# An antibody Fv against a DUF4864 protein

A helical glutamine stands out on the target, a DUF4864 domain-containing protein from Roseobacteraceae: three residues of the starting antibody hydrogen-bond to it.

Target sequence: MFKALITATVLGLAPLTALGNEMTDVISDQLQAFQRRDVGAAWEYASPMIQGQFVDPRSFAHIVEQGYGPIWNNATVRFGMNMVQDGRVIQTVIVTDQTGQTQGYEYDMIETDAGWKVNGVRPIDVADVAV

Starting Fv: VH: DVQLQESGPSLVKPSQTLSLTCSVTGDSVRNLIVSWIRKFPGNRLEYMGYVFYDDQTFYNPSLKSRISITRDTSKNQYYLDLNSVTTEDTATYYCANGGPRYWGQGTLVTVSA VL: DIVLTQSPATLSVTPGNSVSLSCRASQSDDEYLHWYQQKSHESPRLLIKANSERVSGIPSRFSGSGSGTDFTLSINSVETEDFGMYFCQQFSSDPATFGGGTKLEIK

Modelled complex:
Amino acid sequence: MFKALITATVLGLAPLTALGNEMTDVISDQLQAFQRRDVGAAWEYASPMIQGQFVDPRSFAHIVEQGYGPIWNNATVRFGMNMVQDGRVIQTVIVTDQTGQTQGYEYDMIETDAGWKVNGVRPIDVADVAV
Amino acid sequence: DVQLQESGPSLVKPSQTLSLTCSVTGDSVRNLIVSWIRKFPGNRLEYMGYVFYDDQTFYNPSLKSRISITRDTSKNQYYLDLNSVTTEDTATYYCANGGPRYWGQGTLVTVSA
Amino acid sequence: DIVLTQSPATLSVTPGNSVSLSCRASQSDDEYLHWYQQKSHESPRLLIKANSERVSGIPSRFSGSGSGTDFTLSINSVETEDFGMYFCQQFSSDPATFGGGTKLEIK
Repeated sequence: MFKALITATVLGLAPLTALGNEMTDVISDQLQAFQRRDVGAAWEYASPMIQGQFVDPRSFAHIVEQGYGPIWNNATVRFGMNMVQDGRVIQTVIVTDQTGQTQGYEYDMIETDAGWKVNGVRPIDVADVAV
Repeated sequence: DVQLQESGPSLVKPSQTLSLTCSVTGDSVRNLIVSWIRKFPGNRLEYMGYVFYDDQTFYNPSLKSRISITRDTSKNQYYLDLNSVTTEDTATYYCANGGPRYWGQGTLVTVSA
Repeated sequence: DIVLTQSPATLSVTPGNSVSLSCRASQSDDEYLHWYQQKSHESPRLLIKANSERVSGIPSRFSGSGSGTDFTLSINSVETEDFGMYFCQQFSSDPATFGGGTKLEIK
């Protein structure tokens, strides 16, 4: 028996994640690439400006491992608010690492012809991530 | 592309602090990672450390007690401080982007009484 | 630290001949060994990245090969502008390290 799952009739109940789905999918996909140690995949989500700083994807991954350990060892992610600030799009997140410790981040995001890309990451206090 | 240029004294006395500046220009320099590398008179290269755009640093363990790498985002400048220098710190010092892709011109620093 | 041992320390060659420069890693460094050239009074220039990828603008006479612990930079038909220092470099493990260099000089 097929069920019309019903969503349709309830306007305004669409998950708010649908409004930012493309951008947060990029962040999630890059985090999953780090989980499986797929450095090439993680590299493809980095912006041209980030890529231009590194000789190759391994150099990029090494810097992530050294400076952004919770991202390198992420287990789950929870998205907070996003905002446009001085022409930049910022997505806040809470990353939980594989030991259960949490770290807040601001993801600096840009939209390119190839889709959304990660243009930088900055640590912030978890308490500053509005969810 | 990014352009990097080192500046600072060419002569430093033993036991003093060697202080160098890397000035960065070019395309977007937001979220830049800058490293310092030195070349000794025998052509040996040593990776000294790097600073992230959020001020996190990594230092070569061989230098850890003497090195400080900092930045001033309002000036797009990155600084190397190396304390308690000896004649063995005589080298050409380079700043570079990332790991490294773009290098500065280098500046020779001689440590001599 | 990963130690990179380059050999020979000096290589004398007549222009037009071909040479191979060796870099040996103290532990496996698959996929991401880099080669730099440094001519007199110049900054290092990246030639080959990730063992074998020639950087845009580098002449086709330069090539890289190898894996594991043994890596080679080859220069076919050396030209006079190729004389200078050659370094291998790894960034797979902190700290990043360079080889001791090979000086390519005219015979």

HC and LC mark the antibody's heavy and light chains, each numbered sequentially, so the glutamine is target Q53. All structures and outcomes here are predictions, with no affinity measurements behind them. Each variant is compared with the template, the best design so far.

## HC N31D/I33V and LC S93T

In CDR-H1, N31 touches target M49 and hydrogen-bonds to Q53, D108, N119 and R122, while I33 makes a backbone bond to Q53. LC S93 grazes target H62. Predicted affinity is much lower, and no reliable pose emerges. An aspartate might repel target D108, but the three mutations cannot be separated.

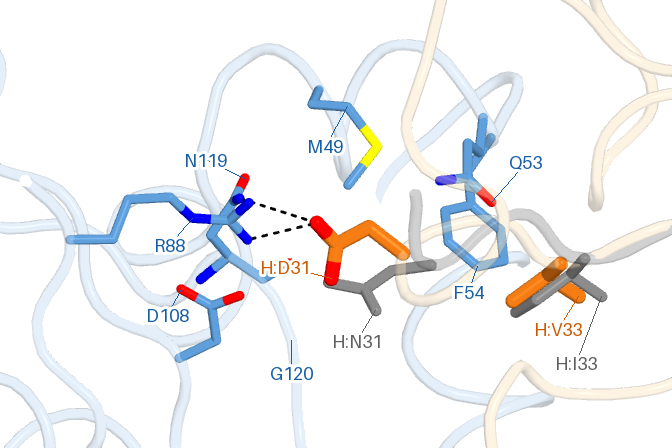
HC N31D/I33V near target Q53, D108 and N119, with old side chains gray, new ones orange and target residues blue. Throughout, dashed lines are the polar contacts of just the one model drawn; the text follows the consensus of the predictions, so the two can differ.

## HC I33Q/Q56H/N97I

HC I33 and N97 (CDR-H3) both bond to target Q53, and HC Q56 (CDR-H2) bonds to the backbone of target G67. The variant comes out behind in the prediction. Its placement is uncertain, leaving the cause open.

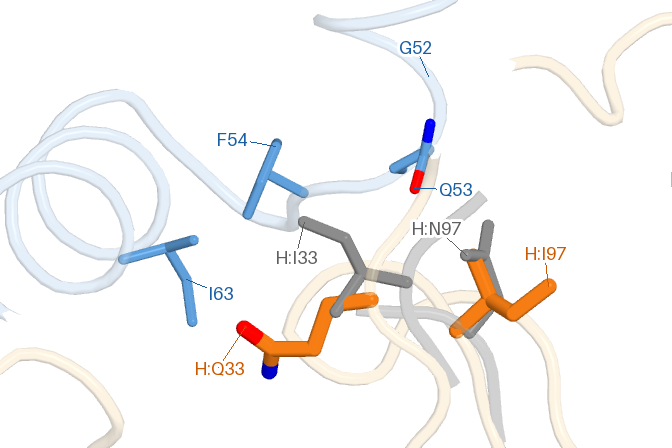
HC I33Q/N97I overlaid on the template's pose, near target Q53, F54 and I63.

## HC D54S

This CDR-H2 aspartate hydrogen-bonds to target Y68 and rests against P123. Serine is predicted to impair binding. No dependable pose results, though the shorter side chain may fail to reach the tyrosine.

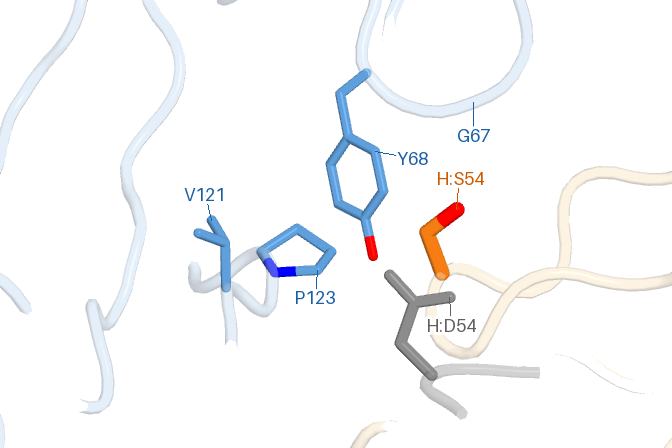
HC D54S near target Y68 and P123.

## HC N97V/G99R and LC F91L

HC N97 bonds to target Q53, and HC G99 skims Q53 and V55. In CDR-L3, F91 lies against target S59, H62 and I63. The modelled interaction gets stronger, and this variant becomes the template.

HC V97 now packs against target Q53, HC R99 against I63, and LC L91 against V55. HC R101 also reaches Q53, and LC D30 gains a backbone bond to R58, although contacts with M49 and D56 disappear. The smaller leucine may make room for the arginine, but no mutation can be credited alone.

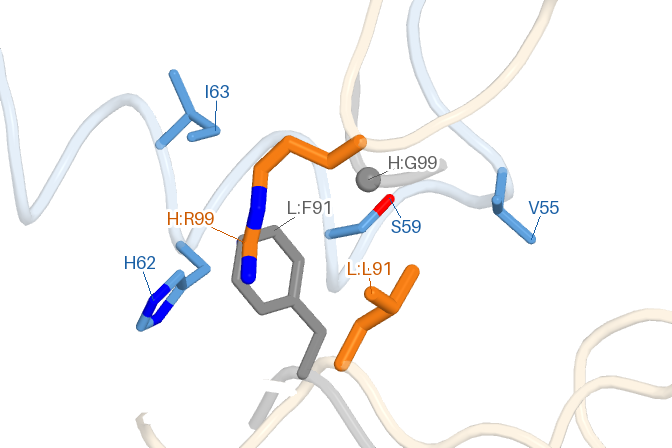
LC F91L and HC G99R with target V55, S59, H62 and I63.

## HC D54E/Q56L and LC L91S

In the new template, HC D54 touches target P123, HC Q56 bonds to G67, and LC L91 contacts V55. The predicted effect is strongly negative.

HC E54 adds contact with target R122, but HC L56 cannot make a side-chain hydrogen bond, and LC S91 hardly reaches V55. Bonds from HC N31 to target D108 and HC Y53 to V121 also vanish. These losses probably add up.

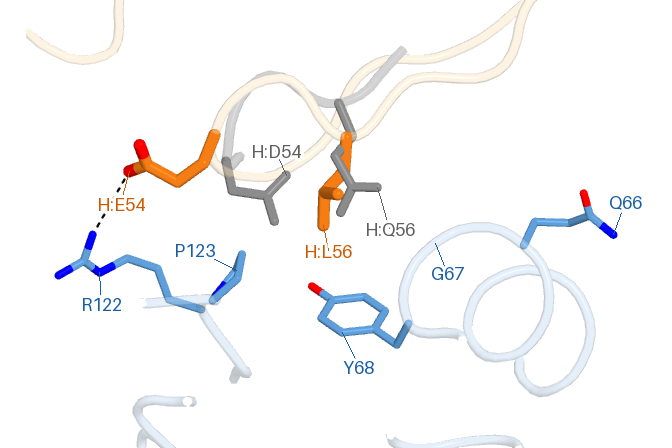
HC Q56L/D54E beside target G67, R122 and P123.

## LC D94W

This CDR-L3 aspartate hydrogen-bonds to target H62 and Q66. With tryptophan, predicted affinity is far lower and the pose is uncertain. A bulky ring probably suits this polar spot less well than a small hydrogen-bond acceptor.

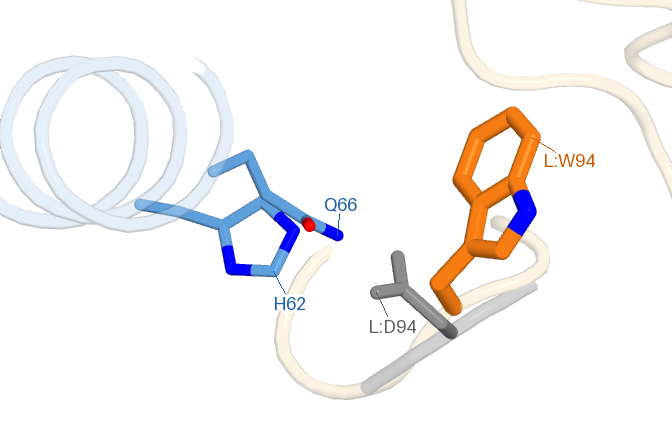
LC D94W overlaid on the template's pose, near target H62 and Q66.

## HC L32K

This CDR-H1 leucine only brushes target M49 and Q53. The modelled interaction gets much weaker. The lysine packs against Q53, while LC K49 loses a bond to the target V55 backbone. These small shifts do not explain so large a drop; perhaps leucine supports the loop's shape.

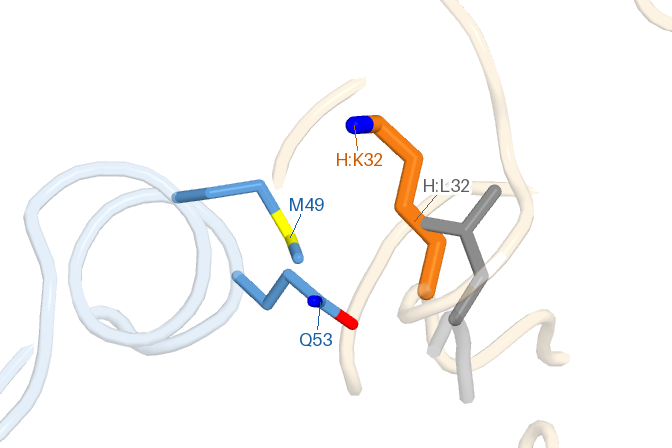
HC L32K beside target M49 and Q53.

## HC Y50N/Y53Q and LC K49R

In CDR-H2, Y50 contacts target I63, and Y53 lies on G120 and V121, bonding to the V121 backbone. LC K49, a framework residue, touches target V55 and bonds to its backbone. The variant falls far behind in the prediction, with no trustworthy pose. Losing two aromatic rings is a plausible but unproven cause.

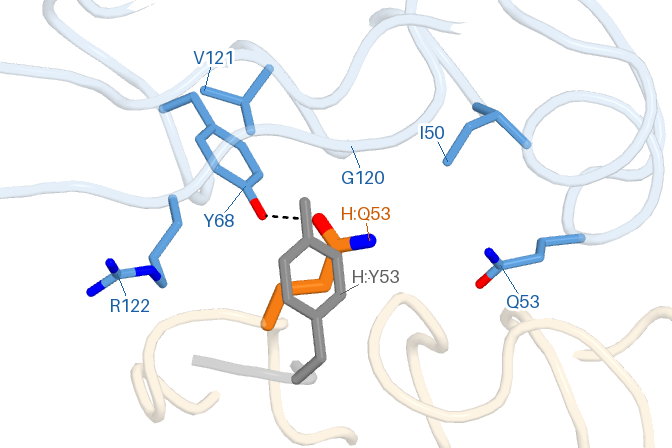
HC Y53Q near target Y68, G120, V121 and R122.

## HC Y53K

Here only the tyrosine lying on target G120 and V121 changes. The predicted effect is negative.

The lysine touches target R122, a like charge, and the V121 bond is gone. HC N31 and Q56 lose their bonds to target D108 and G67, despite new contacts along the target helix from HC I33 and R99. Tyrosine's flat ring and hydroxyl seem better suited to this strand.

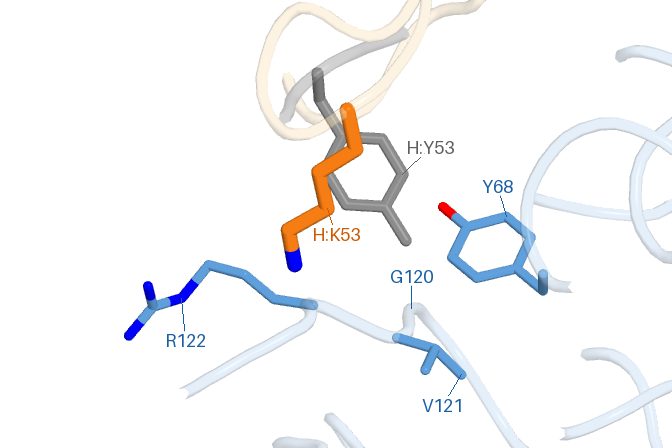
HC Y53K with target G120, V121 and R122.

## HC F52W/R99H and LC D30Q

HC F52 sits against target I63, G67 and Y68, and HC R99 against I63. In CDR-L1, D30 makes a backbone bond to target R58. Together, the mutations are predicted to impair binding.

HC W52 keeps target I63 and Y68, but HC H99 leaves I63, LC Q30 finds no lasting contact, and LC L91 slips off V55. The tryptophan therefore need not be the cause.

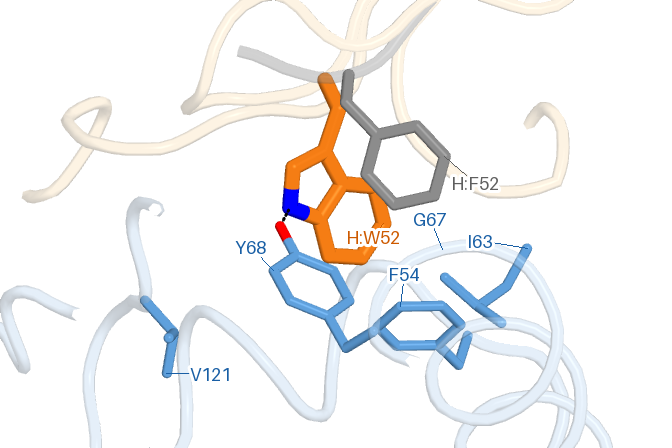
HC F52W among target I63, G67 and Y68.

## HC Y53N/R101L and LC D94W

HC Y53 bonds to target V121, HC R101 contacts Q53, and LC D94 bonds to H62 and Q66. Predicted affinity is much lower, and no convincing pose is found. LC D94W does comparable harm alone, so little can be learned about the other two mutations.

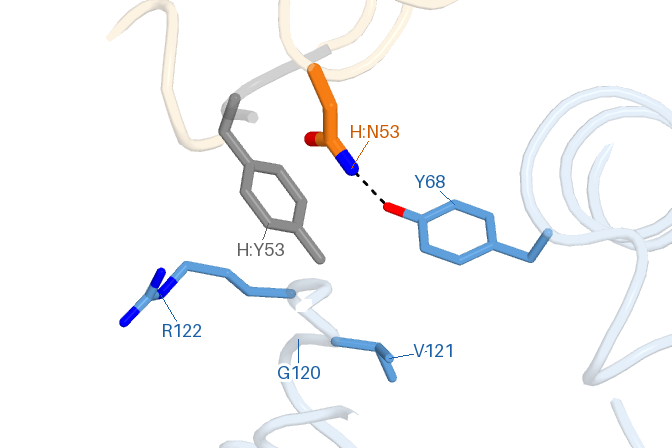
HC Y53N near target G120, V121 and R122.

## HC R30H/I33V and LC S92R

HC R30 forms a salt bridge with target D108, despite lying close to the positive R88. HC I33 contacts target Q53 and F54, and LC S92 grazes R58 and H62. The modelled interaction gets far weaker, and the pose is unresolved. Histidine may forfeit the salt bridge, and LC R92 may repel target R58, but neither effect is isolated.

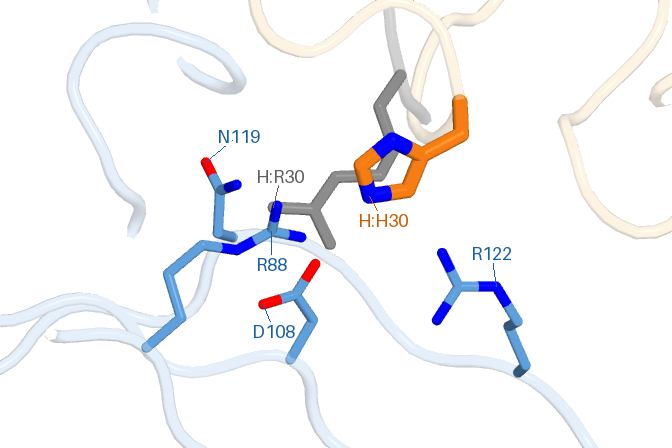
HC R30H near target R88 and D108.

## LC S92D

This CDR-L3 serine makes only glancing contact with target R58 and H62. Aspartate is predicted to improve binding, and it joins the template.

It forms a salt bridge with target R58 and a backbone bond to H62, while LC K49 loses its bond to V55. Pairing with the arginine's charge is the likely source of the gain.

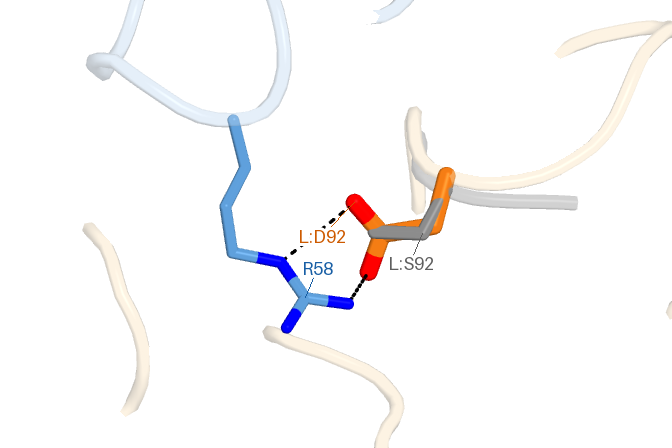
LC S92D beside target R58.

## LC D92Y

Tyrosine replaces the aspartate that pairs with target R58 and bonds to H62. The predicted effect is strongly negative.

The tyrosine hydrogen-bonds to target D56, packs against D56, R58 and S59, and keeps the backbone bond to H62. It touches more of the target but has no charge, which suggests that the salt bridge matters more here than contact area.

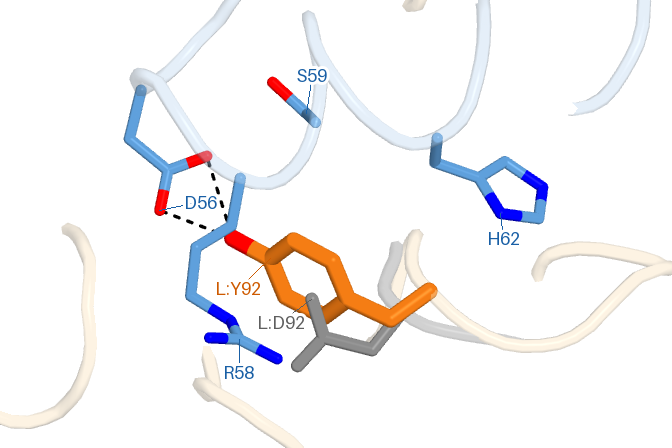
LC D92Y with target D56, R58, S59 and H62.

## HC F52L

This CDR-H2 phenylalanine contacts target I63, G67 and Y68. Leucine comes out ahead in the prediction and is carried forward.

It keeps target I63 and Y68 while giving up G67. HC D54 now packs against Y68, and LC D92 loses its backbone bond to H62. A smaller hydrophobic side chain may let the loop settle closer to the target tyrosine.

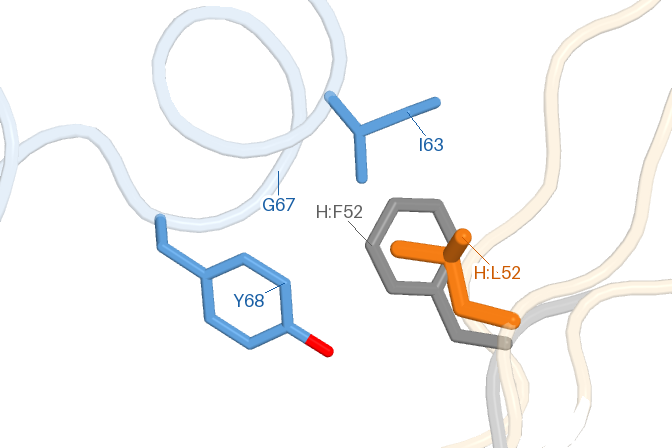
HC F52L among target I63, G67 and Y68.

## HC D54E

HC D54 now hydrogen-bonds to target Y68 and packs against Y68 and P123. With glutamate, predicted affinity is lower. The new side chain holds no steady target contact, and LC L91 loses target S59. The charge is unchanged, so the extra length probably misplaces the carboxylate.

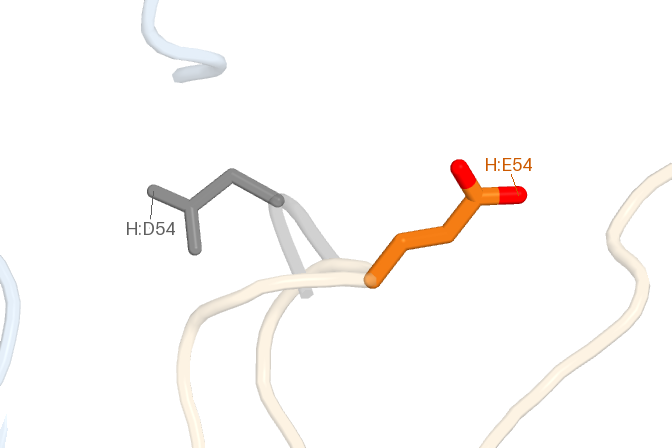
HC D54E, with the template overlaid on the new pose and no target residue near enough to draw.

## HC D54M

The same aspartate, in contact with target Y68 and P123, becomes methionine. The modelled interaction gets much weaker.

Methionine keeps only P123. HC L52, R99 and R101 also lose contact with target I63, H62 and F54, respectively. Taken with serine and glutamate, this suggests that both aspartate's length and its carboxylate matter.

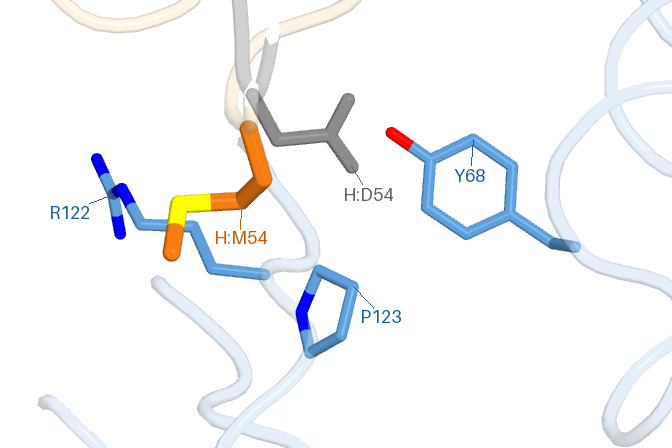
HC D54M near target Y68, R122 and P123.

## The resulting design

The best design carries HC F52L/N97V/G99R and LC F91L/S92D. Its predicted affinity is far higher than the starting antibody's, and its interface is modelled with confidence.

Its sequence: VH: DVQLQESGPSLVKPSQTLSLTCSVTGDSVRNLIVSWIRKFPGNRLEYMGYVLYDDQTFYNPSLKSRISITRDTSKNQYYLDLNSVTTEDTATYYCAVGRPRYWGQGTLVTVSA VL: DIVLTQSPATLSVTPGNSVSLSCRASQSDDEYLHWYQQKSHESPRLLIKANSERVSGIPSRFSGSGSGTDFTLSINSVETEDFGMYFCQQLDSDPATFGGGTKLEIK

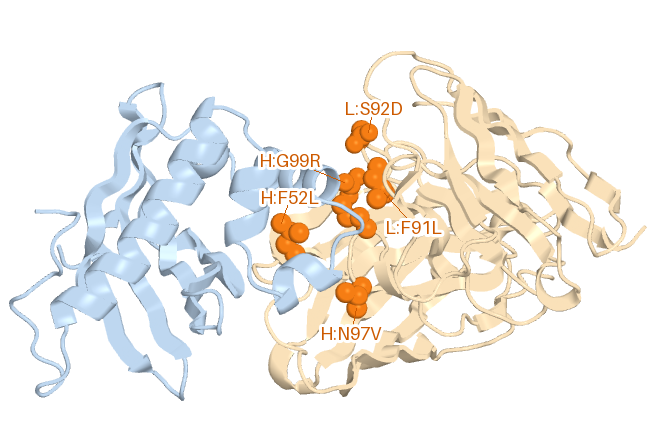
The whole complex, with the target pale blue, the binder pale orange and side chains that differ from the start as orange spheres.

## What this target wants

The predictions favor short acidic side chains at three places: LC D92 opposite target R58, LC D94 at H62, and HC D54 at Y68. They also favor leucine at HC 52 against target I63 and Y68, tyrosine at HC 53 along G120 to R122, and leucine retained at HC 32.

HC V97, HC R99 and LC L91 are favored as a set, covering target Q53, V55, S59, H62 and I63. HC R30 and N31 supply a positive charge and an amide to target D108, though neither is tested alone.

The changes to avoid, by these predictions, are lysine at HC 32 or 53, serine, glutamate or methionine at HC 54, and large aromatic rings at LC 92 or 94.